# Designing an antibody Fv against the toxin RelE

Target, the addiction module toxin RelE from Candidatus Paceibacterota (possibly a single domain): MYAVKFTRSAKKSFSKIATREQKRIALAIEKLAQDPTIGKSLKGVLKNLWSLRIGAYRVIYQIVKKELVIMVFAVGHRREIYR

Starting Fv, heavy chain (HC) and light chain (LC): VH: QVQLVQSGAEVKKPGASVKVSCKASGYTFTSYFMSWVRQAPGQGLEWMGVIYGSGSTEYAQKLQGRVTMTTDTSTSTAYMELRSLRSDDTAVYYCARQSLWRMAVWGQGTTVTVSS VL: DIQMTQSPSSLSASVGDRVTITCRASEDILGFLSWYQQKPGKAPKLLIYAFVTLATGVPSRFSGSGSGTDFTLTISSLQPEDFATYYCQQYLEYATFGQGTKLEIK

Computed backbone of the complex, before any changes:
Amino acid sequence: MYAVKFTRSAKKSFSKIATREQKRIALAIEKLAQDPTIGKSLKGVLKNLWSLRIGAYRVIYQIVKKELVIMVFAVGHRREIYR
Amino acid sequence: QVQLVQSGAEVKKPGASVKVSCKASGYTFTSYFMSWVRQAPGQGLEWMGVIYGSGSTEYAQKLQGRVTMTTDTSTSTAYMELRSLRSDDTAVYYCARQSLWRMAVWGQGTTVTVSS
Amino acid sequence: DIQMTQSPSSLSASVGDRVTITCRASEDILGFLSWYQQKPGKAPKLLIYAFVTLATGVPSRFSGSGSGTDFTLTISSLQPEDFATYYCQQYLEYATFGQGTKLEIK
């Protein structure tokens, strides 16, 4: 199982999400911690990052395999998450 | 059946060290974290730290430098060592199997008494 | 270093009462909160995780709610076995317990 850590930016983006969606995203992150490859590997300028889909929301994360850590960089609506 | 069985009670003098063991059974030991939580007499729960599946650790800031948490995966046993004991370290020490955000399985507790 | 403050520190109630216990974090913990019950001489028991999810085998009279920094544990109809001390715990960064709320009969 991977440990999950949040950047300051990820905490801020997650805090803006409605409570019901926060619950769904938190439970999905538990599954991610067991198998971080259930997300989608990203390309281009976002290579080395991954995306997990939860309905209209996305979790953007990095897999730090040597340390068994998932670093979450952003959480938000798909239309906004990439800036 | 998931179980955590801790070592027996200890009586120590100030300045000594204590090492508490926590033997796990009924699950894949490396698939979960192990946290340590203590409780002084009449007081609340105090989180001490966690050891991850990687063997890396995070400790409560007030204990940094005095605590070492280790595991032996061949025996499915976690250890917590607290050094430079003081009388206010008198407490019941628990191990708890941790998922990402919950401690659902706890050991029975180990009483450590520090007295001069 | 996220601090957790519970309120009240103790309360008295009768069997059948509705009881609420609150927990406040020093910063937004994003719903990464658990509730534990502890009886004297026993290890804590997990009641609720992810601030609303009942742990296996926990009676439905227990419920959690809240958002941001403010969280509530509710017991809808108090039973004799519910007299205990209750702790909240955040697990966003490290793990920090509240100081506890002792629930006593009368």

The site combined a helical face of the target, from K11 to Q34, with its N-terminal residues M1 to F6 and a neighbouring patch around L68. Initially, the LC loops and CDR-H3 covered the helical face, while CDR-H1 and CDR-H2 met the N-terminal segment.

Binder residues carry an HC or LC prefix and are numbered sequentially along each chain; unprefixed residues belong to the target. Binding was never measured, and every structure and outcome here was computed.

## CDR-L1 and CDR-L3

Candidate 1 carried LC L92Y, replacing a leucine that lay against target F6 and K11. With this mutation introduced, predicted affinity fell far below that of the starting design. The complex could not be modelled reliably, so new contacts were unknown, but tyrosine may have been too bulky for the space.

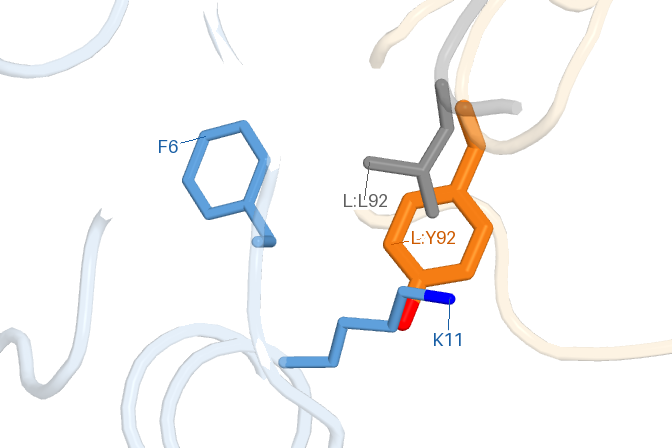
LC L92Y overlaid on the earlier pose near target F6 and K11, with the old side chain gray, the new one orange and target residues blue. These views use one predicted model apiece and draw its polar contacts as dashes; the text counts only contacts that most of the models share.

Candidate 2 was HC S99G + LC L30R. The serine had grazed target M1 and E30, and the leucine had rested on K11, F14 and S15. Bearing both mutations, the Fv was predicted to bind far less strongly, and no dependable pose emerged. Arginine beside target K11 might have been repelled, or glycine might have loosened CDR-H3; the effects were not separated.

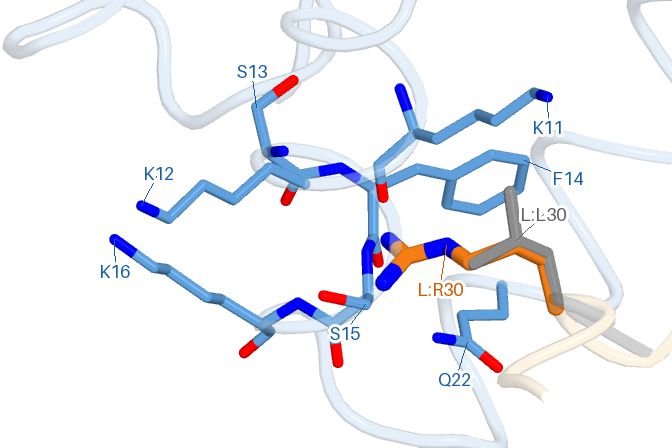
LC L30R overlaid on the earlier pose, with target residues including K11, F14, S15 and K16.

Candidate 3, LC F32K, removed a ring that contacted target F6, F14 and A26. In the prediction, it seemed to hurt binding badly. The Fv could not be placed with confidence, plausibly because a charged lysine suited this nonpolar patch poorly.

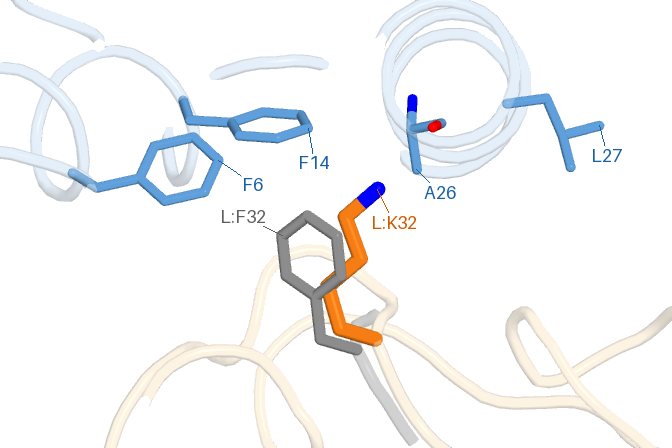
LC F32K overlaid on the earlier pose beside target F6, F14, A26 and L27.

## CDR-H3 and the surrounding loops

Candidate 4 was HC W101A + LC F51Q. The tryptophan had covered target A26, L27, I29 and E30, and the phenylalanine had touched T19. This mutant looked like a step backward in predicted binding, and its placement was uncertain. Lost aromatic surface was a possible cause, though neither mutation was tested alone.

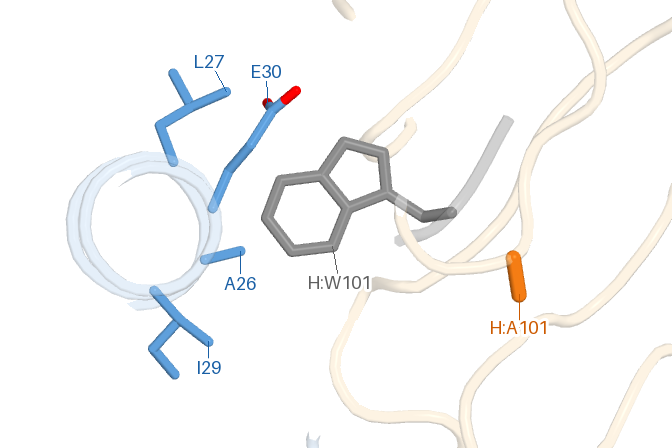
HC W101A overlaid on the earlier pose beside target A26, L27, I29 and E30.

Candidate 5, HC Q98D, changed a residue that only brushed target M1. The computed verdict was neutral for binding, so the starting Fv remained the working design. Aspartate made the same glancing contact, suggesting a peripheral position, although HC W101 lost its contact with target A26.

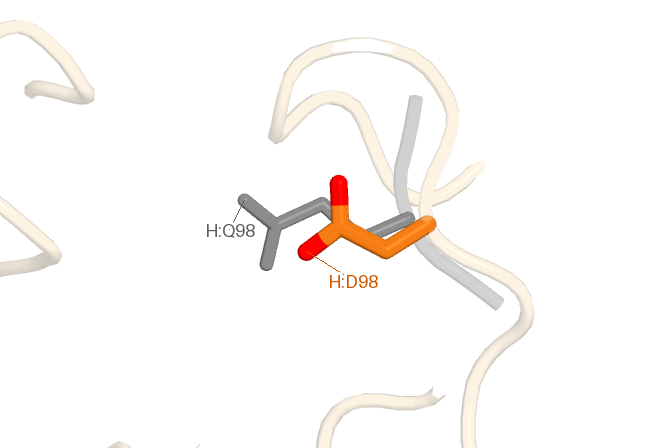
HC Q98D, with no target residue near enough to be drawn.

Candidate 6 was LC L30I + LC Y94R. The leucine had contacted target K11, F14 and S15, while the tyrosine had no consistent partner on the target. Set against the working design, the variant was predicted to bind tighter, and it took over. Isoleucine kept target F14 and S15, and HC L100 picked up target A33. A nonpolar side chain probably suited the F14 surface, but an indirect contribution from LC R94, also without a steady contact, could not be excluded.

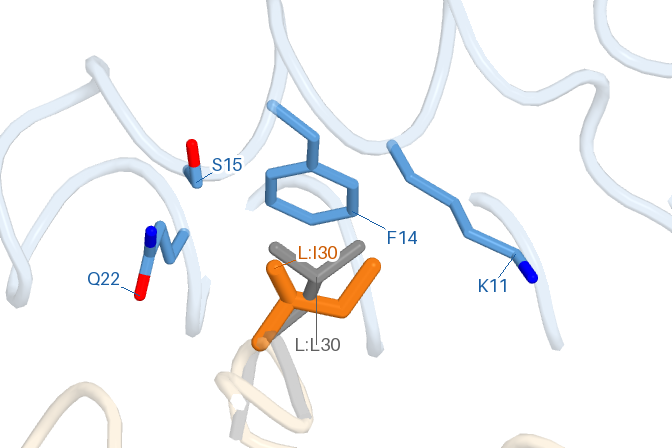
LC L30I beside target K11, F14, S15 and Q22.

Candidate 7 added HC G53S + HC L100V. The glycine had scarcely reached target L68, and the leucine had lain on V4, E30 and A33. With the pair introduced, predicted affinity rose, and both were kept. Serine hydrogen-bonded to the backbone of target M1, valine sat against M1 and V4, and HC W101 gained a hydrogen bond to the backbone of target A26. Either the new hydroxyl or a better-seated CDR-H3 could have been responsible.

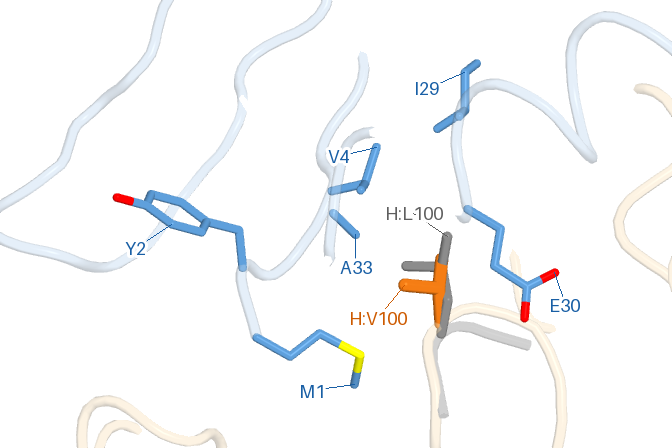
HC L100V among target M1, Y2, V4, I29, E30 and A33.

## The target's F14 patch and N-terminus

Candidate 8, LC G31F, placed a ring where glycine had made no lasting target contact. Bearing it, the Fv was predicted to bind less strongly. The new ring reached target F14, Q22 and A26, but LC F32 lost its hold on target F14. The added bulk probably displaced a more valuable interaction.

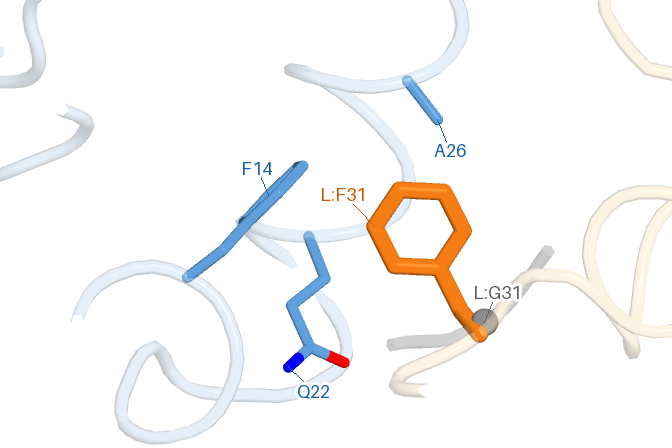
LC G31F beside target F14, Q22 and A26.

Candidate 9, HC S53T, altered the serine bonded to the target M1 backbone. It seemed binding-neutral in the model, and serine stayed. Threonine preserved the hydrogen bond, while HC F33 lost contact with target Y2. Either small hydroxyl residue apparently served.

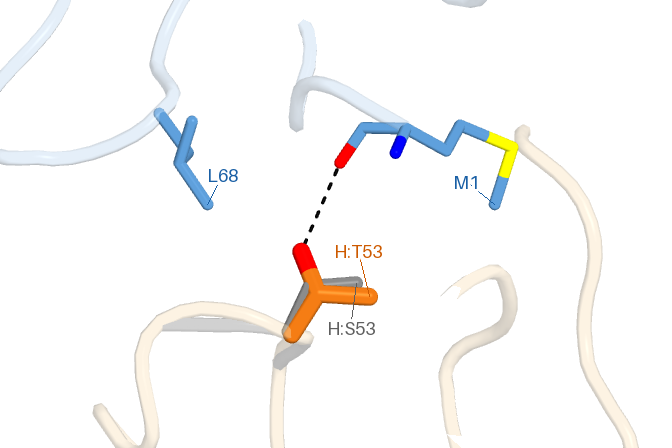
HC S53T near target M1 and L68.

Candidate 10 was LC G31F + LC F32Y, changing both the non-contacting glycine and the ring that lay on target F6, F14 and A26. The mutant looked like a setback for predicted binding. LC F31 again occupied target F14, Q22 and A26, leaving LC Y32 with only target F6. Crowding was again plausible, and since LC G31F had hurt alone, the tyrosine's own effect was unclear.

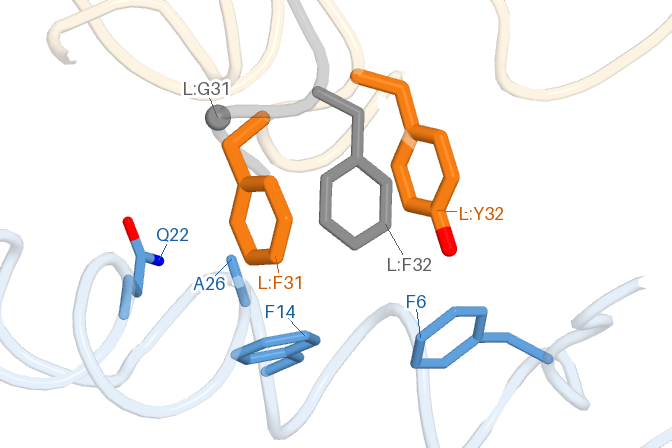
LC G31F + LC F32Y beside target F6, F14, Q22 and A26.

## The helix from T19 to Q34 and the adjoining strands

Candidate 11 was HC S53T + HC W101S. The serine had bonded to the target M1 backbone; the tryptophan had contacted F6, I29 and E30 and bonded to the A26 backbone. The predicted effect on binding was neutral, and neither mutation was kept. Threonine retained its bond, and HC S101 hydrogen-bonded to target E30 through both backbone and side chain. HC V100 shifted from target M1 and V4 to E30. The new polar contacts may have offset the loss of the large ring.

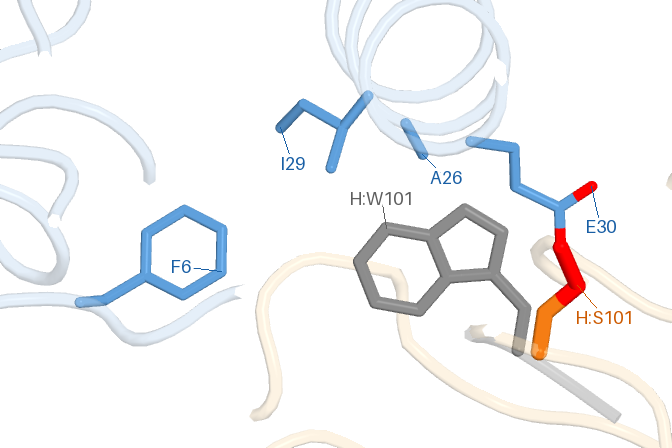
HC W101S beside target F6, A26, I29 and E30.

Candidate 12, LC V52A, trimmed a valine that leaned on target K23. Compared with the working design, it was predicted to bind tighter and was adopted. Alanine still touched K23, while HC W101 regained packing against target A26 and HC V100 lost target M1. These contacts did not clearly explain the gain.

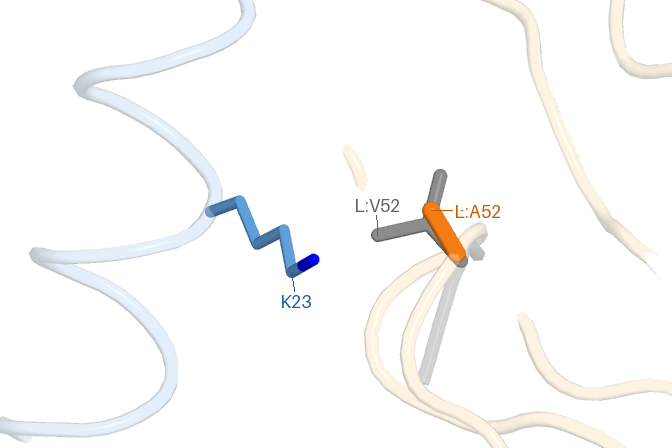
LC V52A beside target K23.

Candidate 13 was HC V100G + LC F51M. The valine had touched target V4, and the phenylalanine T19 and K23. With these mutations in place, predicted affinity fell. Glycine merely skimmed target M1, and methionine kept only T19. Some packing appeared elsewhere, but the hydrogen bonds to the backbones of target M1 and A26 disappeared. A more flexible CDR-H3, the missing ring, or both may have been the cause.

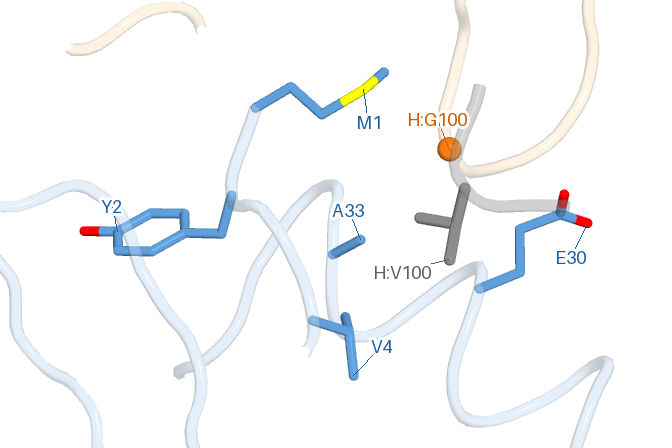
HC V100G near target M1, Y2, V4, E30 and A33.

Candidate 14 was HC F33L + LC F51Y. The first ring had spanned target M1, Y2 and A3, and the second T19 and K23. Carrying both, the Fv was expected to bind less strongly. Tyrosine kept both helix contacts, whereas leucine hardly reached M1, and HC Y52 lost a hydrogen bond to target K5. This pointed toward HC F33L, without isolating it.

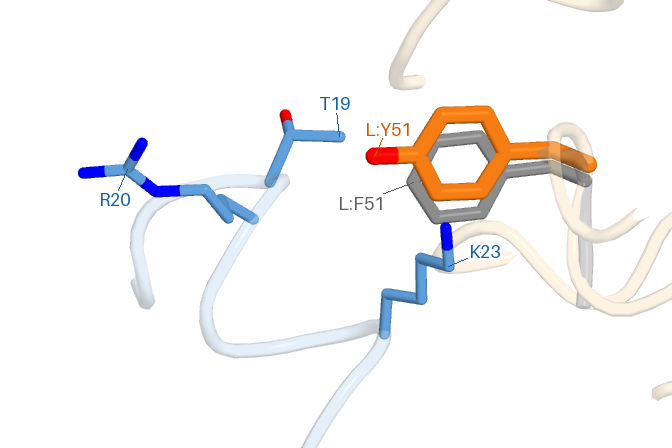
LC F51Y beside target T19, R20 and K23.

Candidate 15, HC S99Y, replaced a serine that by then touched target M1 and hydrogen-bonded to E30. It seemed to help modelled binding and joined the working design. Tyrosine gave up that bond but kept M1 and reached Q34. HC V100 moved from target V4 to E30 and A33, LC I30 gained target Q22, and HC W101 let go of target A26. Broader packing apparently outweighed the lost hydrogen bonds.

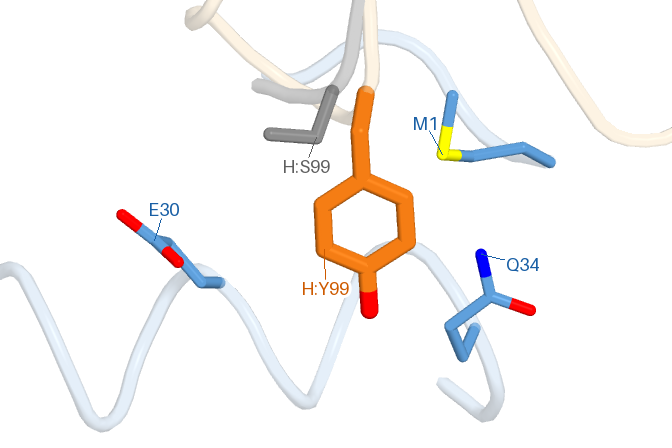
HC S99Y beside target M1, E30 and Q34.

Candidate 16, HC S54T, enlarged a serine resting on target L68. For predicted binding it looked like a wash, and it was not kept. Threonine touched the same residue, so its extra methyl probably added little; elsewhere, LC Y49 lost contact with target L27.

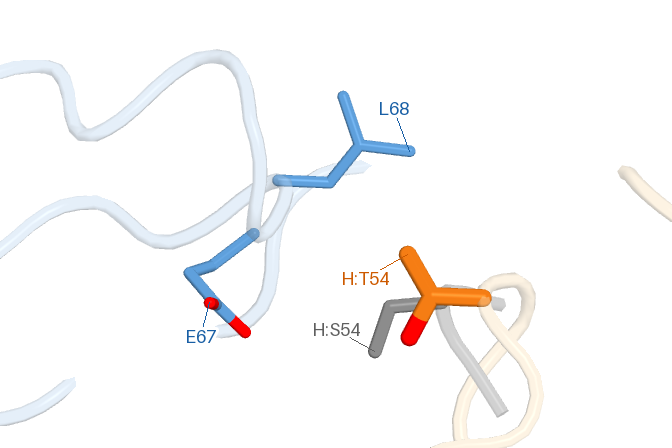
HC S54T beside target E67 and L68.

## The whole interface

The best design was candidate 15, predicted to bind far better than the start, with a confidently modelled interface. It carried HC G53S + HC S99Y + HC L100V + LC L30I + LC V52A + LC Y94R.

Its sequence: VH: QVQLVQSGAEVKKPGASVKVSCKASGYTFTSYFMSWVRQAPGQGLEWMGVIYSSGSTEYAQKLQGRVTMTTDTSTSTAYMELRSLRSDDTAVYYCARQYVWRMAVWGQGTTVTVSS VL: DIQMTQSPSSLSASVGDRVTITCRASEDIIGFLSWYQQKPGKAPKLLIYAFATLATGVPSRFSGSGSGTDFTLTISSLQPEDFATYYCQQYLERATFGQGTKLEIK

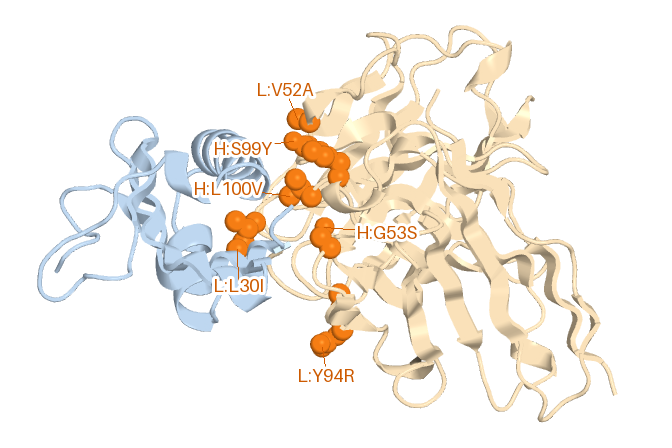
The final complex, with the target pale blue, the binder pale orange and side chains changed from the start as orange spheres.

Around target F6 and F14, the predictions favored closely fitted nonpolar side chains: LC I30, LC F32 and LC L92. They disfavored lysine at LC 32, added aromatic bulk at LC 31 or LC 92 and, in a paired change, arginine at LC 30.

At the target's N-terminus, the favored designs had rings at HC 33 and HC 99, a small hydroxyl residue at HC 53 and valine nearby at HC 100. Pairs that put glycine at HC 99 or HC 100 fared worse. Along the helix, the predictions favored alanine over valine at LC 52, beside a retained LC F51. HC 101 accepted tryptophan for packing or, in one pair, serine bonding to target E30.

Salt bridges joined HC E58 to target K5, HC R102 to target E30 and LC E93 to target K11, though no mutation tested them. Overall, the predictions favored a nonpolar core flanked by complementary charges, with no extra bulk crowding the target's F6 and F14 patch.